Target, the replication/maintenance protein RepL from Enterobacterales: VIEKLQKSGEKIKSTVIIEKDQPKVDIKNQFVIAFTENLDYLAKTLTKTEFRIVFYILDKMEFGNLVSFKQSSISNALGINKSNVSNSFKKLKEKCILVDDEDGNTFFNSNLVIKGLPKKLVKEKRQNLDKAKVKNKDIKNINFV

Starting minibinder: NKKIFFIYLPGSYIKIEVEKNSYTVYYYYDEKKISEEEAKKDVKVAERLAKRLHEAFGDDLED

Predicted complex (target, then binder):
Amino acid sequence: VIEKLQKSGEKIKSTVIIEKDQPKVDIKNQFVIAFTENLDYLAKTLTKTEFRIVFYILDKMEFGNLVSFKQSSISNALGINKSNVSNSFKKLKEKCILVDDEDGNTFFNSNLVIKGLPKKLVKEKRQNLDKAKVKNKDIKNINFV
Amino acid sequence: NKKIFFIYLPGSYIKIEVEKNSYTVYYYYDEKKISEEEAKKDVKVAERLAKRLHEAFGDDLED
Repeated sequence: VIEKLQKSGEKIKSTVIIEKDQPKVDIKNQFVIAFTENLDYLAKTLTKTEFRIVFYILDKMEFGNLVSFKQSSISNALGINKSNVSNSFKKLKEKCILVDDEDGNTFFNSNLVIKGLPKKLVKEKRQNLDKAKVKNKDIKNINFV
Repeated sequence: NKKIFFIYLPGSYIKIEVEKNSYTVYYYYDEKKISEEEAKKDVKVAERLAKRLHEAFGDDLED
């Protein structure tokens, strides 16, 4: 991609910094825990529009991975046509990134990312992580307590 | 003019800063929990993800 952008007269600078110390983490704030084994799947399978939608979902979903907001909120926030948001949701479900329970609730697959610490989530939200947990040939099952 | 992504992993931490024409990946790890070989694998994933995030969000930003 850098080579393609250079052909257009643009140059993308990338920098990687690796340190052995883990910085202080303030877990009082809303945060999302990812699992590296499955994180690469997201990097390789998502389109640009799907990336934008996924990261909006990660930011706005409830603790316990429940996606409770309207698709129109995504359309308005990201400036993406409503039909493209709807199609993207369909594709994310086909890719098992979003999963539905038997009651029609939509969750972000908890094998990929979890919002909240499992040991600190209230009972209902902790159970939602179990409902959201799906594996397939591309998504490994991740053990969390 | 900058978008920052924080990704928490067991024993490590990824920070990705996206700008209009650049991105920076920071990887921090607890060497008591994460081997150097595991860290290298994590960094490759983080770089791939950062490139995709820059593709997805870079045009929203100003230089």

All structures and changes in binding described here are computed predictions, not measurements.

## Mutant 1: position 13

Relative to the parent (the best design so far, here the starting one), Tyr13→Val makes the predicted interaction neither stronger nor weaker. On binder strand 2, the tyrosine only grazes target Gln22, and valine finds no lasting partner. The ring seems to contribute little here, and the parent stays.

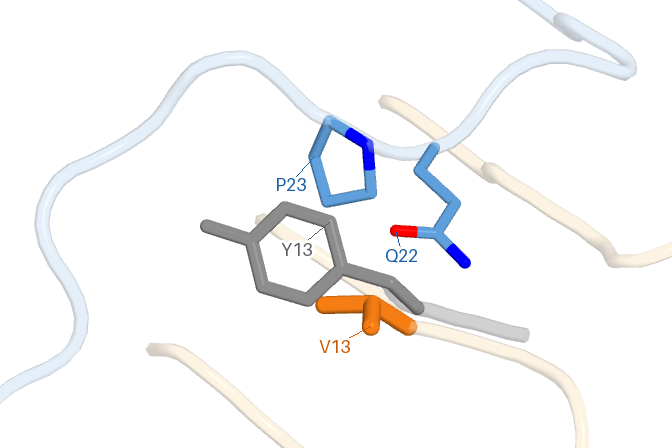
Tyr13→Val near target Gln22 and Pro23, with the old side chain in gray, the new one in orange and target residues in blue. Here and below, any dashes link polar atoms that lie close in one sampled model; the text goes by what most predictions agree on, which may be fewer bonds.

## Mutant 2: position 42

Asp42→Glu is probably indistinguishable from the parent in modelled binding. Either acid, sitting on the binder's helix, rests against target Thr36 and hydrogen-bonds to it, so the extra methylene apparently changes little. Aspartate stays.

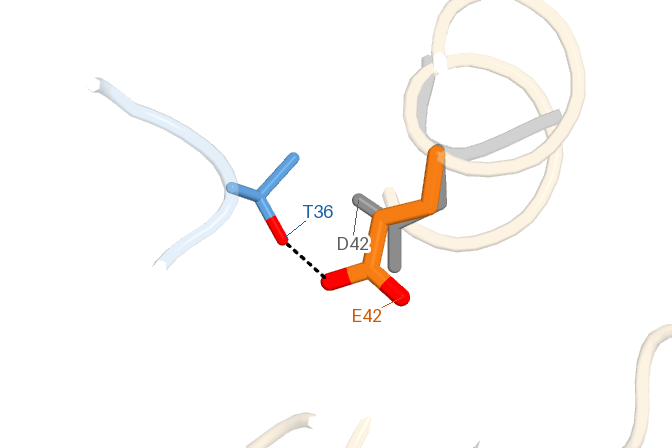
Asp42→Glu beside target Thr36.

## Mutant 3: positions 8 and 14

The predicted affinity of the Tyr8→Met/Ile14→Leu mutant comes out ahead of the parent's. On strand 1, Met8 gives up target Val25 but still lies against target Phe31 and Ile33, and its backbone now bonds to target Val32 as well as Ala34. Binder Phe6 also gains a backbone bond to that Val32.

The flexible methionine may let the strands pair more fully. Position 14, on strand 2, stays clear of the target, but could act through the fold, so neither mutation gets sole credit. Both are carried forward.

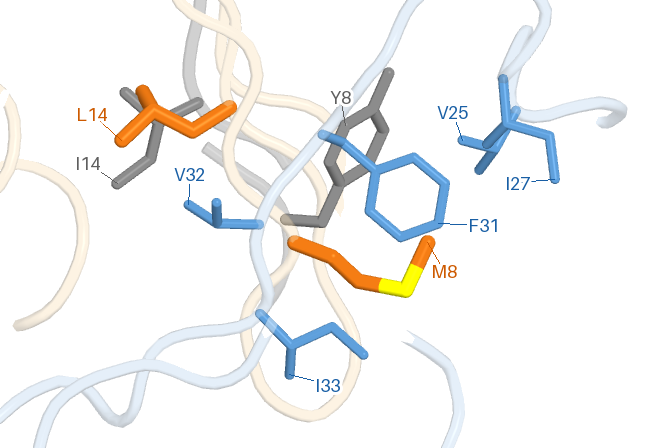
Tyr8→Met/Ile14→Leu with target Val25, Phe31, Val32 and Ile33.

## Mutant 4: position 25

Judged against the parent, Val25→Glu is predicted to diminish binding. This strand 3 residue keeps its backbone bonds to target Thr15 and Ile17 and still meets target Val16. The likely cost is a carboxylate pressed against a nonpolar side chain, where it is poorly hydrated. Valine stays.

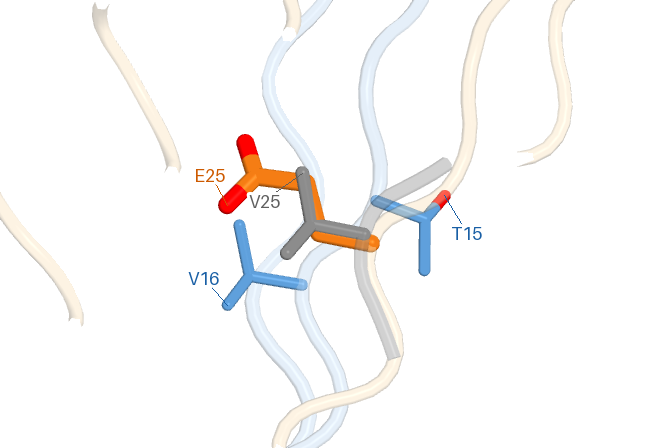
Binder Val25→Glu against target Thr15 and Val16.

## Mutant 5: positions 22 and 57

Ser22→Glu/Phe57→Met counts as a predicted loss for binding. On the helix, Phe57 leans on target Arg52 and Phe55, and methionine holds on to neither. Position 22, on strand 3, touches target Lys13 either way. The missing aromatic contact is the likelier cause, though it is not tested alone. The pair is dropped.

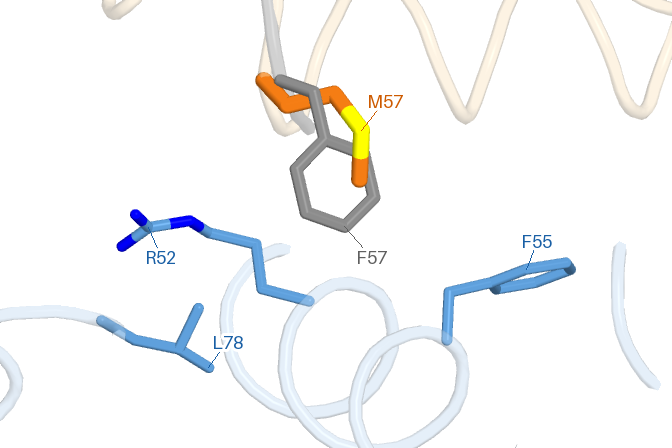
Phe57→Met with target Arg52, Phe55 and Leu78.

## Mutant 6: positions 13 and 56

Relative to the parent, Tyr13→Phe/Ala56→Trp makes the predicted interaction far weaker. In the parent, Tyr13 touches target Val25, while helix residue Ala56 sits against target Phe51 and bonds through its backbone to target Arg52. The mutant cannot be placed reliably on the target, so crowding by tryptophan is only a guess. Neither mutation is kept.

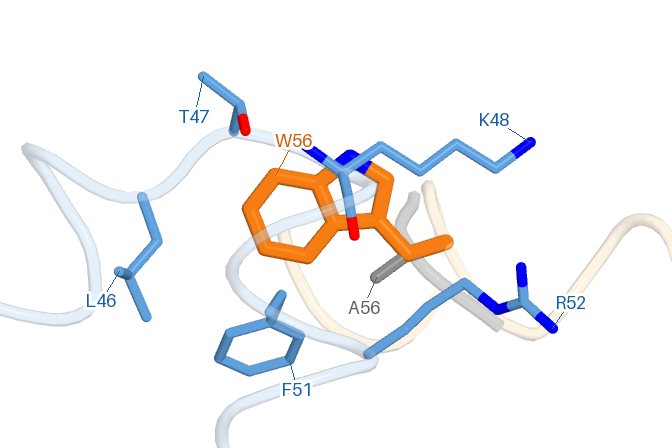
Ala56→Trp with target Leu46, Lys48, Phe51 and Arg52.

## Mutant 7: position 49

Leu49→Phe is expected to bind about as tightly as the parent. From the helix, leucine reaches target Leu39, Phe51 and Phe55; phenylalanine keeps these and adds target Ala43. Strand 1 contacts shuffle, and binder Phe6 loses its backbone bond to target Val32. The nonpolar patch seems to accept the ring without net benefit, and the parent stays.

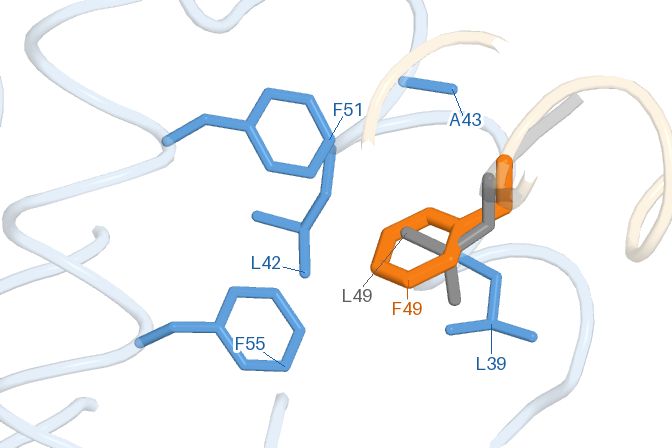
Leu49→Phe among target Leu39, Ala43, Phe51 and Phe55.

## Mutant 8: positions 23 and 31

The computed affinity of the Tyr23→Arg/Glu31→His mutant comes out behind the parent's. On strand 3, Arg23 preserves the backbone pairing but loses the tyrosine's contact with target Ile12. In a loop, His31 replaces a charge repulsion with hydrogen bonding to target Asp21. That looks helpful, so suspicion falls on the lost ring, without proof. The pair is dropped.

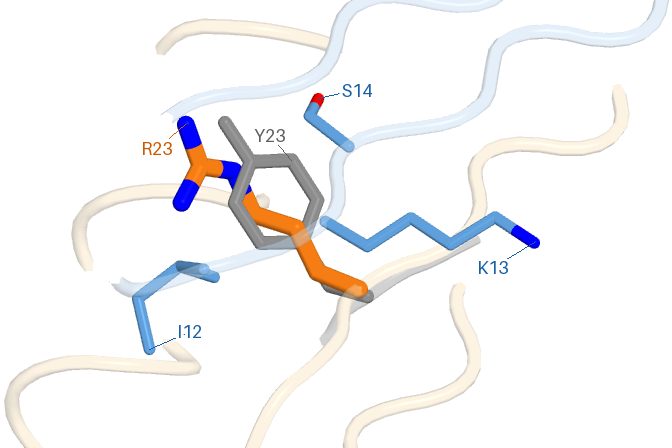
Tyr23→Arg beside target Ile12, Lys13 and Ser14.

## Mutant 9: position 52

Judged against the parent, binder Arg52→Leu confers weaker predicted binding. Both side chains extend from the helix to target Ala43 and Phe51, but only arginine can hydrogen-bond to the backbone of target Ala43 and Leu46. Nonpolar contact apparently cannot replace that anchor, and arginine stays.

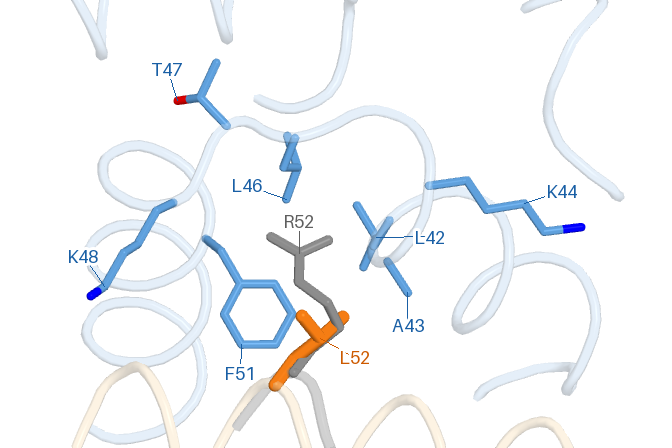
Binder Arg52→Leu with target Ala43, Leu46 and Phe51.

## Mutant 10: position 55

Glu55→Val rates as neutral for predicted binding. This helix position only skims target Lys48, whether it carries an acid or a branched hydrocarbon. The nearby opposite charges seem to contribute little, and the parent is unchanged.

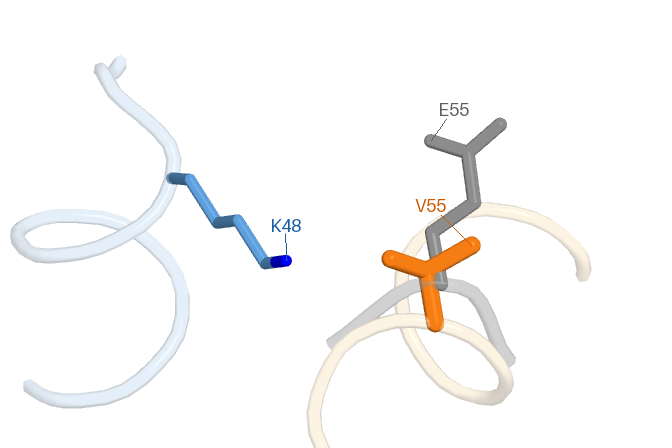
Glu55→Val near target Lys48.

## Mutant 11: positions 22 and 27

Relative to the parent, Ser22→Asp/Tyr27→Asn weakens the modelled interaction. Both lie on strand 3, where Asp22 still touches target Lys13 and Asn27 retains the backbone bonds to target Ile17 and Glu19. Between them, binder Val25 loses contact with target Val16, suggesting a less well seated strand. Either mutation could be responsible, and neither is kept.

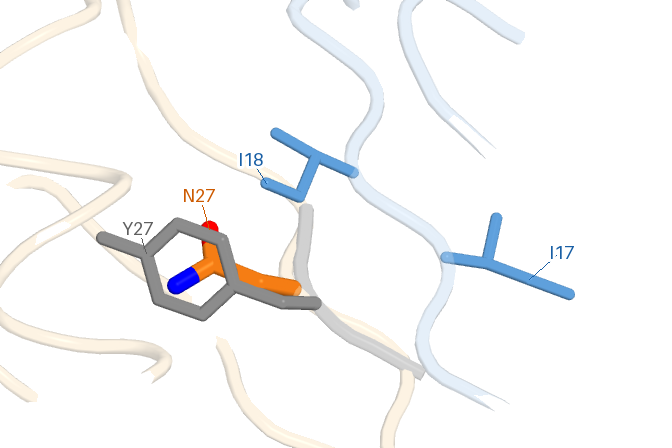
Tyr27→Asn beside target Ile17 and Ile18.

## Mutant 12: position 6

Phe6→Asn probably binds more tightly than the parent, as modelled. On strand 1, asparagine gives up the ring's contact with target Asn29, while staying against target Phe31 and keeping the backbone bond to target Val32. A small polar residue may suit this site better, but the contacts do not explain the gain. The mutation is carried forward.

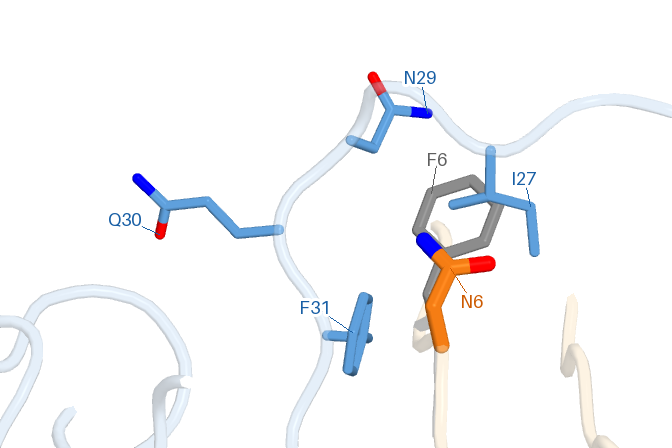
Phe6→Asn with target Asn29, Gln30 and Phe31.

## Mutant 13: positions 52 and 56

The predicted affinity of the Arg52→Asn/Ala56→Ser mutant falls far behind the parent's. Asn52 still touches target Phe51, but loses contact with target Ala43 and the hydrogen bonds to the target's backbone, presumably for lack of reach. Ser56 keeps the alanine's contacts. This echoes Arg52→Leu, although a new hydroxyl beside an aromatic ring may add to the cost. Both mutations are dropped.

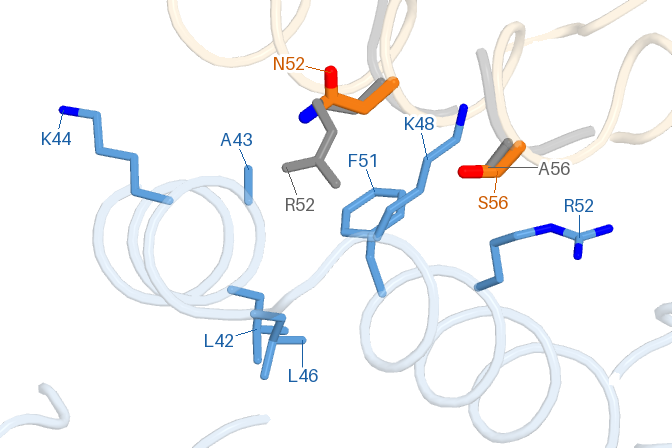
Binder Arg52→Asn/Ala56→Ser with target Ala43, Leu46, Phe51 and Arg52.

## Mutant 14: position 27

Judged against the parent, Tyr27→Gln greatly diminishes predicted binding. Its backbone bonds to target Ile17 and Glu19 survive, so local contacts offer no explanation. Over on strand 1, binder Asn6 and Ile7 let go of target Val32, hinting that the tyrosine supports the binder's overall shape. Tyrosine stays.

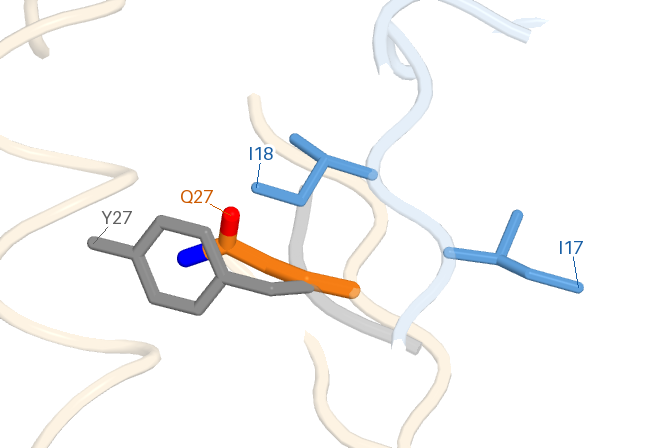
Tyr27→Gln beside target Ile17 and Ile18.

## Mutant 15: position 49

Leu49→Tyr counts as a large predicted loss for binding. Tyrosine keeps target Leu39, Phe51 and Phe55 and reaches target Leu42, while binder Asn6 separates from target Phe31 and Val32. Since an earlier parent tolerates phenylalanine here, the likely problem is burying a hydroxyl in a nonpolar patch. The mutation is dropped.

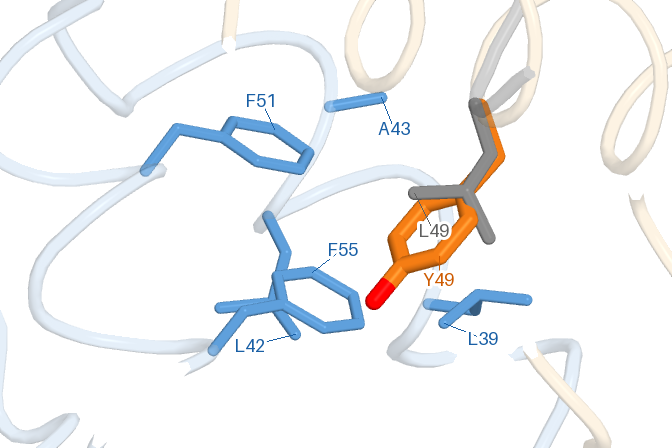
Leu49→Tyr among target Leu39, Leu42, Phe51 and Phe55.

## Mutant 16: positions 15 and 27

Relative to the parent, Lys15→Glu/Tyr27→Phe makes the computed interaction weaker. On strand 2, Lys15 merely brushes target Val25, and glutamate has no stable contact. Phe27 keeps the backbone pairing with target Ile17 and Glu19. The contacts cannot say whether the charge reversal or the missing hydroxyl is responsible. The parent stays.

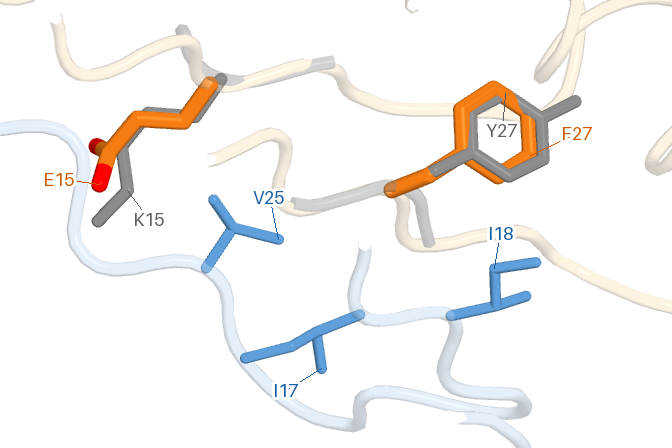
Lys15→Glu/Tyr27→Phe with target Ile17, Ile18 and Val25.

## Mutant 17: position 9

Leu9→Ala is expected to bind more loosely than the parent. On strand 1, leucine has only glancing contact with target Ala34, Phe35, Thr36 and Leu39, and alanine with target Ile33 and Ala34. Binder Asn6 also loses its hold on target Phe31 and Val32, so the leucine's bulk may help position the strand. Leucine stays.

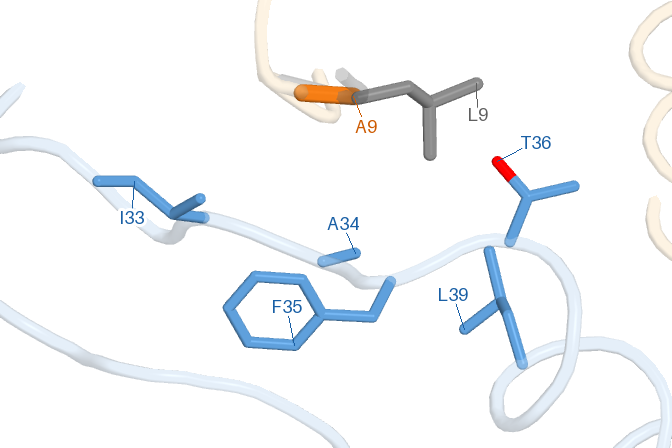
Leu9→Ala near target Ile33, Ala34, Phe35, Thr36 and Leu39.

## Mutant 18: position 49

The predicted affinity of the Leu49→Ala mutant comes out ahead of the parent's. Alanine retains target Leu39 but no longer reaches target Phe51 or Phe55, so the contacts alone do not account for the gain. Alanine favors helices and may let this one settle more comfortably, while remaining nonpolar like leucine and phenylalanine and avoiding tyrosine's hydroxyl. It is carried forward.

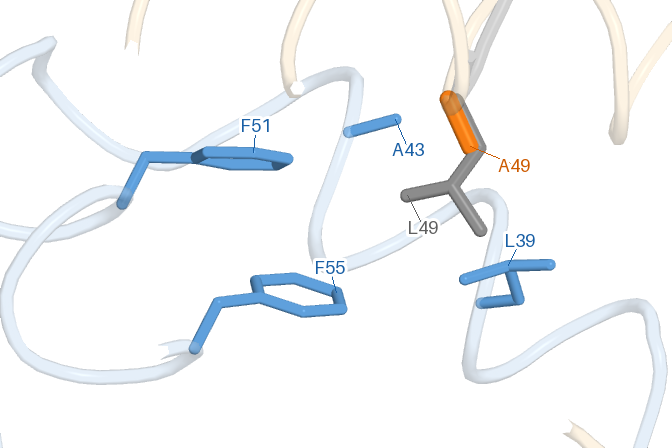
Leu49→Ala with target Leu39, Ala43, Phe51 and Phe55.

## Mutant 19: position 12

Judged against the parent, Ser12→Thr confers much weaker predicted binding. On strand 2, serine has no lasting target contact, and threonine only grazes target Gln22. Yet binder Asn6 comes away from target Gln30, Phe31 and Val32. The branched side chain may distort the hairpin that holds strand 1 in place. Serine stays.

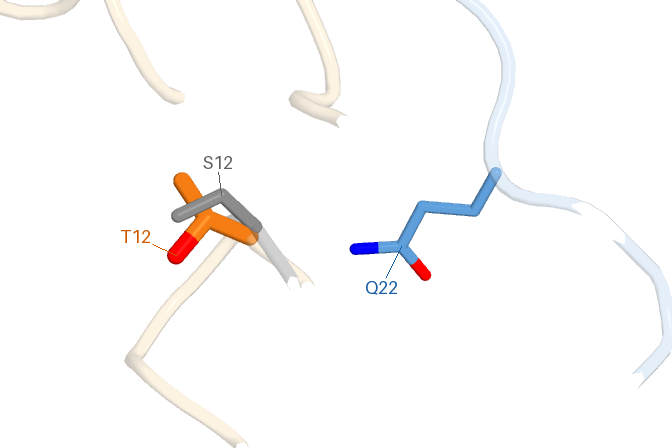
Ser12→Thr near target Gln22.

## The resulting design

The best design overall is mutant 18, which carries Phe6→Asn/Tyr8→Met/Ile14→Leu/Leu49→Ala. It is predicted to bind far better than the starting design, and its interface is modelled with confidence.

Final sequence: NKKIFNIMLPGSYLKIEVEKNSYTVYYYYDEKKISEEEAKKDVKVAERAAKRLHEAFGDDLED

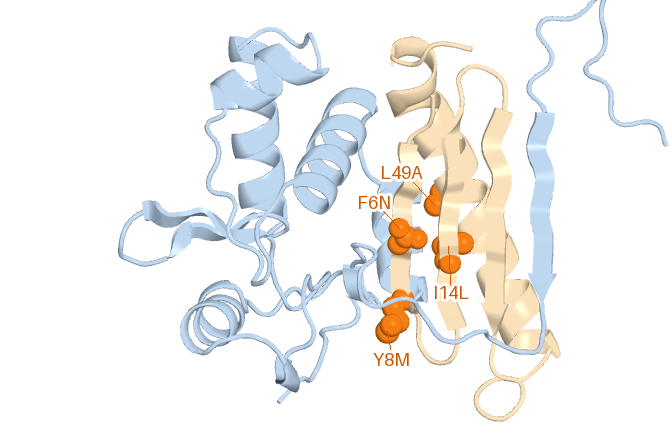
The whole final complex, with the target in pale blue, the binder in pale orange and side chains that differ from the start as orange spheres.

## What RepL wants from a binder

The predictions favor a binder that pairs with two target strands and lays a helix against the target's helical face. On binder strand 1, Asn6 and Met8 (the latter introduced together with Leu14) bond to the backbone of target Val32 and Ala34 and cover target Phe31 and Ile33. In the final model, Asn6 also bonds to target Gln30. Leu9 and Ser12 are worth keeping despite little direct contact. Several poorer mutants lose the pairing at position 6, though a neutral one does too.

Binder strand 3 runs along target Lys13 to Glu19. The predictions favor nonpolar valine over an acid at position 25, facing target Val16, and tyrosine at 27, even though its replacements keep the backbone bonds. Tyrosine at 23, against target Ile12, also looks useful, on the evidence of a double mutant.

On the binder's helix, the models prefer arginine at 52, long enough to bond to the target's backbone, and a nonpolar residue at 49, with small alanine the best tried. Double mutants suggest keeping alanine at 56 and phenylalanine at 57. The substitutions tried at 42 and 55, and valine at 13, make little difference. The changes to avoid are charges or hydroxyls against nonpolar target surfaces, removal of the arginine anchor, and threonine at 12.